The chemical problem at this site was to cover a mixed surface: leucine and aromatic side chains lay among charged residues and stretches of polar backbone. A binder had to bury the greasy parts without stripping water from polar groups and leaving them unpaired. The target was large ribosomal subunit protein uL23 from Ectopseudomonas mendocina, and the binder was a helical minibinder of 82 residues. All structures and outcomes here came from model predictions, not from experiments.

Target sequence: MNQERVFKVLLGPHISEKATVLADKQGQFVFKVATDATKLEIKKAVESLFNVKVERVTTQNVLGKSKRTARGLGKRNDWKKAVISLQPGQDLDFTSSAE

Starting binder sequence: SRRYRRLARRVRREWRRRGPAAAVPYDDDGELVAAMDRLLRLLRRLRDEGSEAAEREIVRLLGGMSEEMMQFNLRIARKFLQ

Predicted structure:
């Protein structure tokens, strides 16, 4: 996997009430990822960016929601959700700066 | 990377100046993908040319994000510029 692909795989953390519960209770973290990203690419990208060991990646395609626009109903793009399980004793911290 | 540290300081200063109420939410995934593509193009210009204009655009782009998105994208920039 080339270096530019690593940067395009993870689109950002998915922050929601469900995602917070998963992180707190099950050690599972949720990201929005590129729709063409594979589980292996996601694992490598998370390990590279956060210096952690990933135990498991599961993915789910999420249908885009309809929205009102000036021209009537439009549809947001579909996206892919990745749920990341870390090896025991590890955590992701999105608020600390990389040194 | 000295370049990354300068960029990060400018981004955080801009983020603080605008405040959380002015943050662009990036609720639309198409907008999120476009922002990532733009960031990577700007990072290439900064890395390859030392472009001050590219640095200013990155500061504007990231400084207008929520804190979580800003910090995530600073990690991207750090890795890209190391």
């Amino acid at each position: 996997m080339n270096q530019e692909r690593v940067f395009k795989v993870l689109l950002g953390p998915h922050i929601s009430e469900k995602a917070t519960v998963l992180a707190d209770k099950q050690g599972q973290f949720v990201f929005k990822v590129a729709t063409d990203a594979t589980k292996l690419e996601i694992k490598k990208a998370v390990e590279s960016l956060f210096n952690v060991k990933v135990e498991r990646v599961t993915t789910q395609n999420v249908l885009g929601k309809s929205k009102r626009t000036a021209r009537g109903l439009g549809k947001r793009n579909d996206w892919k959700k990745a749920v990341i399980s870390l090896q025991p004793g590890q955590d992701l911290d999105f608020t600390s700066s990389a040194e | 990377s000295r370049r990354y540290r300068r960029l990060a300081r400018r981004v955080r200063r801009e983020w603080r100046r605008r405040g959380p109420a002015a943050a662009v939410p990036y609720d639309d995934d198409g907008e999120l993908v476009a922002a990532m593509d733009r960031l990577l193009r700007l990072l290439r210009r900064l890395r390859d040319e030392g472009s001050e204009a590219a640095e200013r655009e990155i500061v504007r782009l990231l400084g207008g994000m929520s804190e979580e998105m800003m910090q995530f994208n600073l990690r991207i920039a750090r890795k890209f510029l190391q």

Each mutant was made from, and compared with, the best design up to that point, called the reference. The starting binder was the first reference.

## Mutant 1: F72I

F72I made the design less likely to bind, by the model. On binder helix 4, the F72 ring had rested against target L10, L11, G12, P13, F31 and F50. Isoleucine kept only P13 and F50 of these and added target F94. Binder L32, M36 and M69 picked up contacts, but these apparently could not make up for a poorly filled pocket.

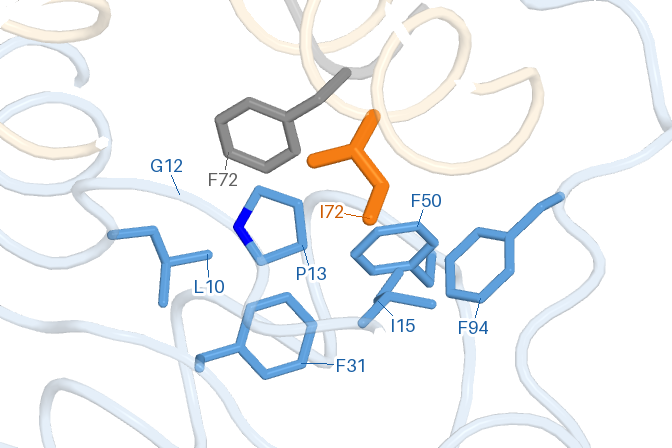
F72I beside target P13, F31, F50 and F94, with the old side chain in gray, the new one in orange and target residues in blue. Each close-up shows one of several predicted models, with close polar atoms joined by dashes; the text counts only contacts that most of the models share.

## Mutant 2: F80V

F80V left predicted binding about the same. At this helix 4 position, valine still touched target F7, suggesting that the contact did not require a ring. Elsewhere, binder L32 reached target K32, while binder D37 and L40 lost their hold on target K8. F80 was retained.

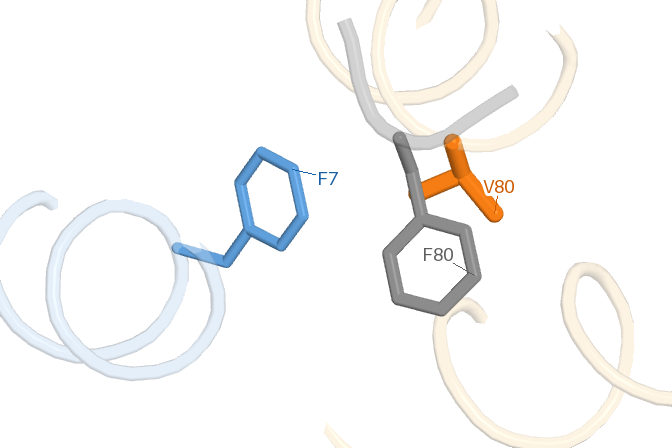
F80V next to target F7.

## Mutant 3: R75K

With R75K, the model saw no real change in the likelihood of binding. R75, on helix 4, had lain against target F50 and hydrogen-bonded to target S96 and the D93 backbone. Lysine kept only the F50 contact, so those hydrogen bonds seemed to contribute little. The reference stood.

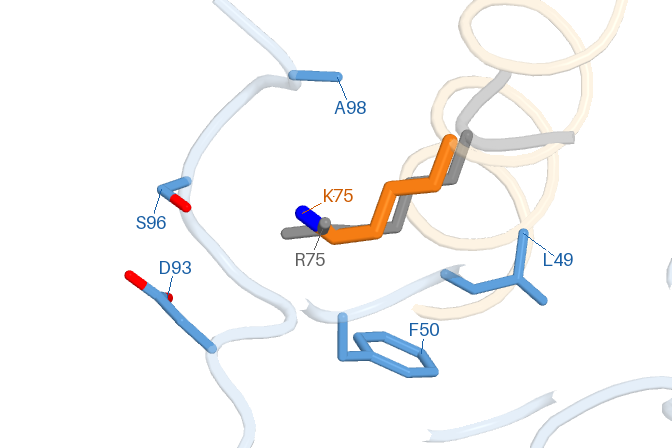
R75K with target F50, D93 and S96.

## Mutant 4: F72N

F72N brought a large predicted loss. The model could not place this mutant reliably on the target, so there were no new contacts to compare. A small polar amide was probably a poor substitute for the ring that had spanned the largely nonpolar pocket between target L10 to P13, F31 and F50.

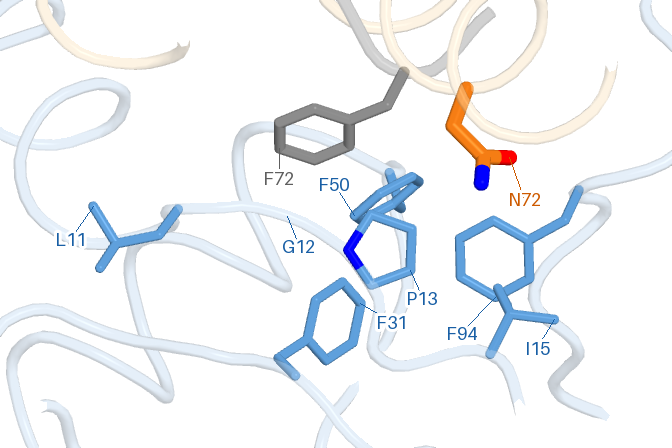
F72N with target L11, G12, P13, F31 and F50.

## Mutant 5: R75Q

R75Q was neither a predicted gain nor a loss. Glutamine stayed against target F50 and exchanged the arginine's hydrogen bonds to target D93 and S96 for one to the L49 backbone. A positive charge therefore appeared unnecessary here, though removing it gave no reason to change the reference.

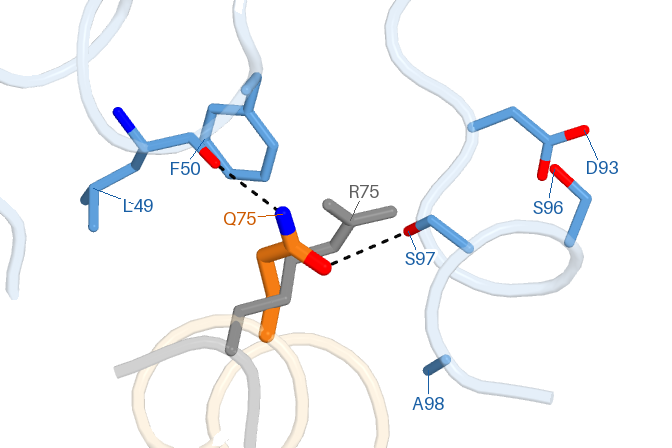
R75Q among target L49, F50, D93 and S96.

## Mutant 6: F80M

The F80M mutant was about as likely to bind as the reference, by the model, and was set aside. Flexible, nonpolar methionine took over the ring's contact with target F7. As with valine, the salt bridge from binder D37 to target K8 disappeared at no evident cost.

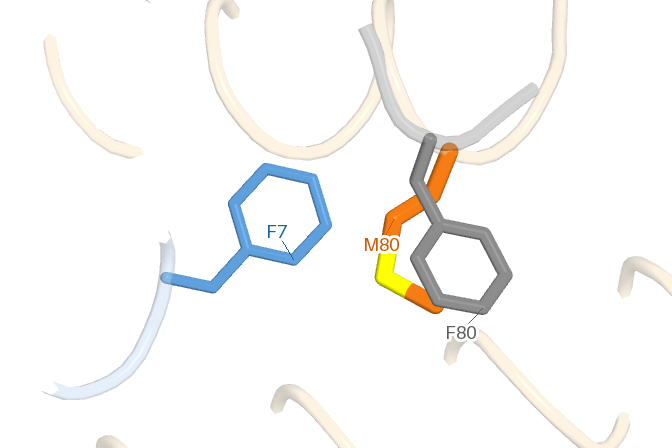
F80M alongside target F7.

## Mutant 7: K79R

Predicted binding held steady with K79R. The helix 4 lysine had lain along target F7 and L49 and hydrogen-bonded to the S48 backbone. Arginine preserved all of this and added a bond to the S48 side chain. That bond may simply have replaced one to water, for little net benefit. K79 stayed.

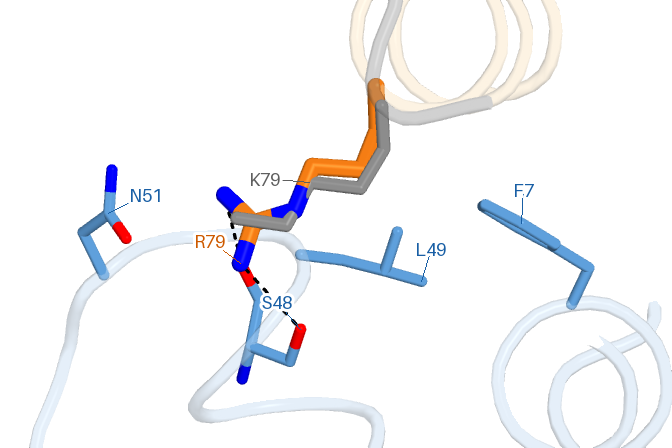
K79R near target F7, S48 and L49.

## Mutant 8: D29I

D29I made the design far more likely to bind, by the model, and this mutant became the reference. On helix 2, D29 had formed a salt bridge with target K32 and touched target W79. Isoleucine gave up the charge pair and nestled among target L11, K32, N77 and W79.

The likely explanation was that this patch suited a hydrocarbon: a carboxylate is costly to dehydrate, whereas isoleucine can cover leucine, tryptophan and the nonpolar stem of lysine. Other shifts may also have contributed, as binder D28 paired with target R76 and binder R75 settled against target L49. The bridge from binder D37 to target K8 was lost.

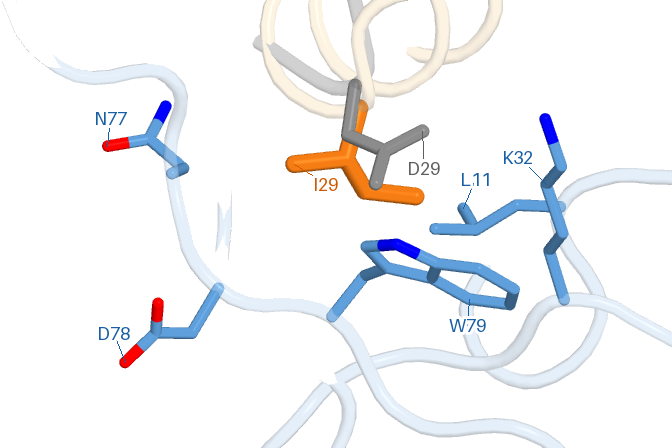
D29I among target L11, K32, N77 and W79.

## Mutant 9: K79M

K79M, made on the reference now carrying I29, gave a predicted loss. Methionine kept the lysine's contacts with target F7 and L49, touched target S48, and formed a backbone hydrogen bond with target Q3. These added contacts did not explain the decline. Since arginine had been tolerated, the positive charge may have mattered.

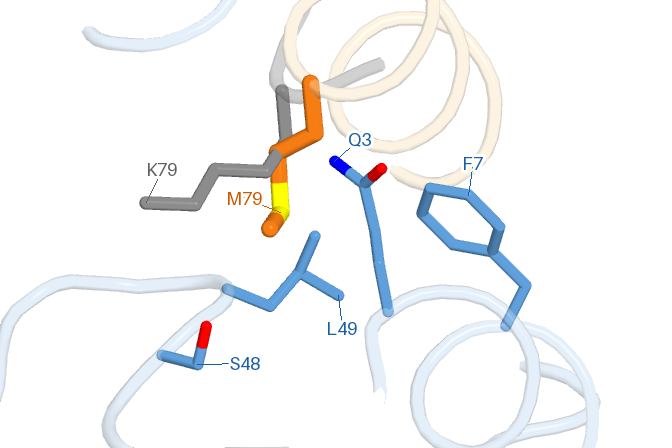
K79M with target Q3, F7, S48 and L49.

## Mutant 10: S1R

By the model, S1R left the design less likely to bind. Neither serine nor arginine at the binder's N-terminus made a lasting contact with the target. Binder R78 gained a hydrogen bond to the target E99 backbone, and binder D28 lost its bridge to target R76, but these indirect shifts offered no clear cause.

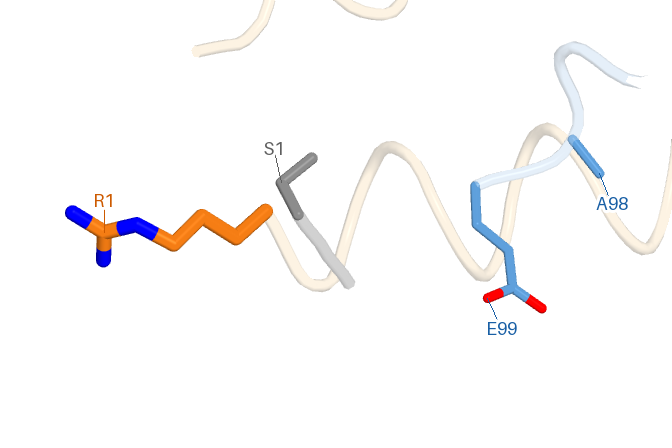
S1R shown with target A98 and E99.

## Mutant 11: S1W

A large predicted loss followed from S1W. Like serine, tryptophan found no stable partner on the target. Binder M69 gained a contact with target P13, while binder R44 lost its salt bridge to target E4. Both replacements at this position were bulky, which may have been unfavorable, but the contacts did not account for so large an effect.

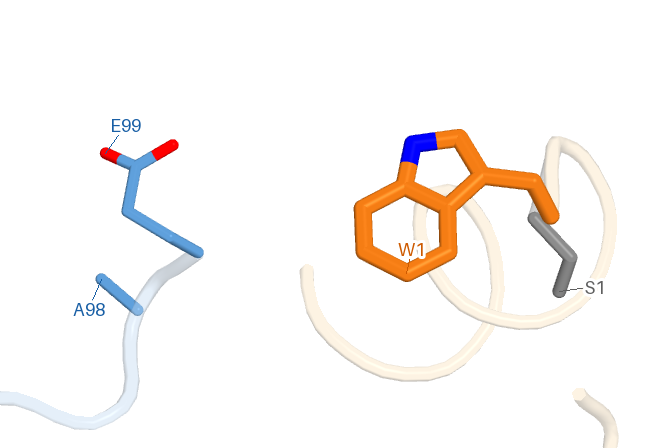
S1W shown with target A98 and E99.

## Mutant 12: L40F

L40F lowered the modelled likelihood of binding. Leucine on helix 2 had sat against target F7 and K8, and phenylalanine met the same residues. The contacts alone gave no explanation, although the larger, rigid ring may have fitted less comfortably between the helix and the target.

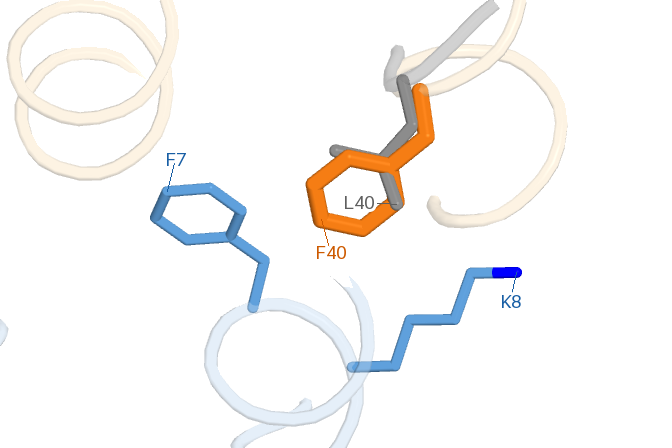
L40F beside target F7 and K8.

## Mutant 13: R75L

R75L made no appreciable difference to predicted binding. In this reference, arginine touched target L49 and F50 and hydrogen-bonded to the L49 backbone; leucine retained only F50. Lysine, glutamine and leucine had now all kept that contact and all been tolerated, suggesting that the nonpolar part of the side chain was enough. R75 remained.

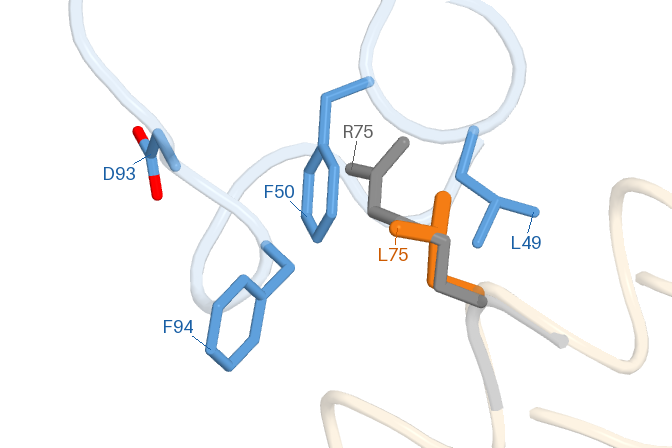
R75L near target L49 and F50.

## Mutant 14: D27E

D27E came out level with the reference in predicted binding and was not adopted. From this binder loop, the longer glutamate preserved the aspartate's salt bridge to target R76. Neighboring binder D28 traded its own bridge to R76 for a hydrogen bond to target N77, so the loop seemed able to rearrange its polar contacts at little cost.

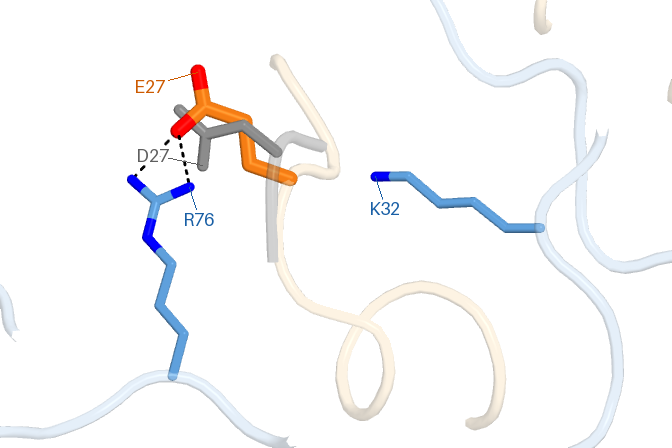
D27E with target K32 and R76.

## Mutant 15: F72L

F72L resulted in a predicted loss. Leucine reached target G12 and F50 but let go of L10, L11, P13 and F31, and binder D28 lost its bridge to target R76. Together with the isoleucine result, this implied that hydrophobicity alone was insufficient and that the pocket favored the breadth of a flat ring.

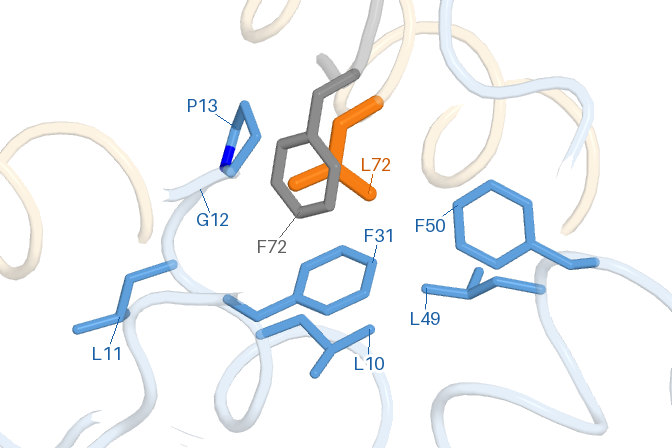
F72L among target L10, L11, G12, P13, F31 and F50.

## Mutant 16: F80Y

With F80Y, the design was about equally likely to bind, by the model. Tyrosine leaned on target F7 as phenylalanine had, and its hydroxyl found no target partner. Elsewhere, binder D28 gained a hydrogen bond to the target N77 backbone. Position 80 again looked permissive, and the reference was unchanged.

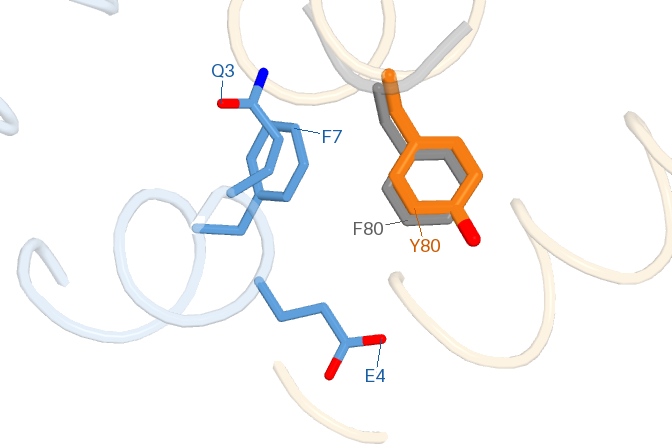
F80Y beside target Q3, E4 and F7.

## Mutant 17: M36R

M36R produced a predicted gain and was carried forward with I29 in the new reference. The helix 2 methionine had only grazed target F7 and L10. Arginine lay against target L11 and hydrogen-bonded to the backbone of target F7, L10 and L11.

A guanidinium group can donate to several backbone carbonyls at once, which plausibly turned a loose contact into a well-anchored one. Meanwhile, binder D28 exchanged its bridge to target R76 for hydrogen bonds to the side chain and backbone of target N77, and binder I76 lost contact with target F7.

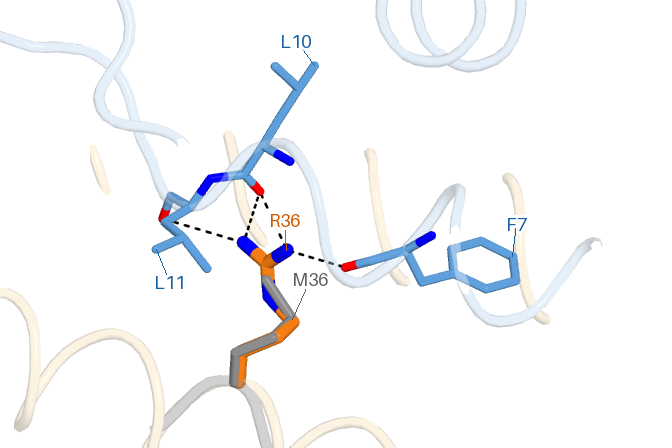
M36R next to target F7, L10 and L11.

## Mutant 18: L40I

L40I had little effect on the modelled chance of binding. Isoleucine maintained the leucine's contacts with target F7 and K8. Set beside the phenylalanine result, this suggested that the position accepted different branching more readily than extra bulk. L40 was kept.

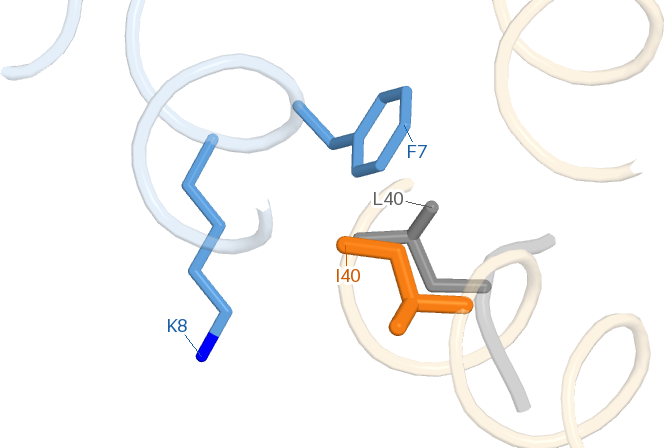
L40I alongside target F7 and K8.

## Mutant 19: Q71W

Q71W left the binding prediction essentially where it was. Tryptophan on helix 4 kept the glutamine's contact with target T95 but lost its hydrogen bond to the target S96 backbone. Binder I76 regained target F7, and binder R78 touched target S97. These changes were either minor or offset one another, and the mutation was not kept.

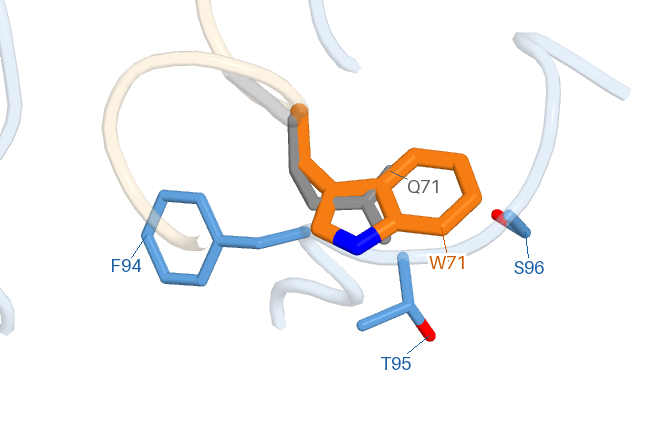
Q71W near target F94, T95 and S96.

## The final design

The best design overall was D29I+M36R. By the model, it was far more likely to bind than the starting binder, and its interface was predicted with confidence.

Final binder sequence: SRRYRRLARRVRREWRRRGPAAAVPYDDIGELVAARDRLLRLLRRLRDEGSEAAEREIVRLLGGMSEEMMQFNLRIARKFLQ

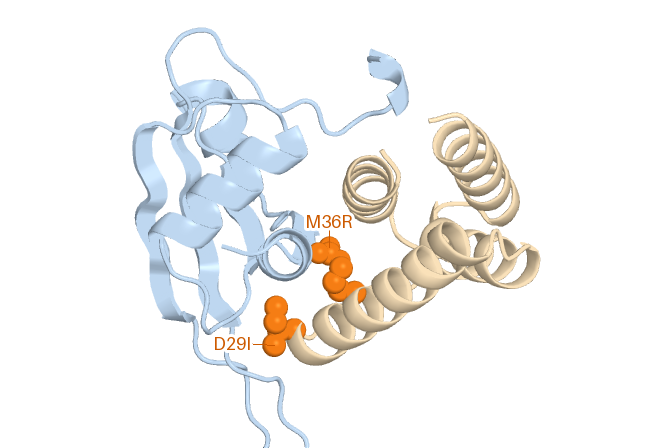
The whole final complex, with the target in pale blue, the binder in pale orange and the changed binder side chains, I29 and R36, as orange spheres.

## What the predictions favored

The predictions favored a binder that laid helices 2 and 4 over the target's nonpolar surface while pairing with its backbone. On helix 4, the preferred anchor was phenylalanine at binder position 72, filling the pocket formed by target L10 to P13, F31 and F50. On helix 2, the model favored hydrophobic isoleucine at 29, against target L11 and W79, and arginine at 36, bonded to the backbone of target F7, L10 and L11.

Around that core, binder position 40 did best with a medium aliphatic side chain, leucine or isoleucine, and position 79 with a long cationic one, lysine or arginine. Binder L32 and V33 covered target L11, binder I76 met target L49, and binder R44 paired with target E4, though none of these was varied. Binder positions 71, 75 and 80 tolerated every replacement tried, and either acidic residue served at 27, opposite target R76.

The binder choices to avoid, by the model, were a smaller or polar residue at 72, aspartate at 29, phenylalanine at 40, methionine at 36 or 79, and a bulky residue at the N-terminus. Extra contacts alone were a poor guide: the predicted gains came where a side chain's chemistry better matched the patch of target it faced.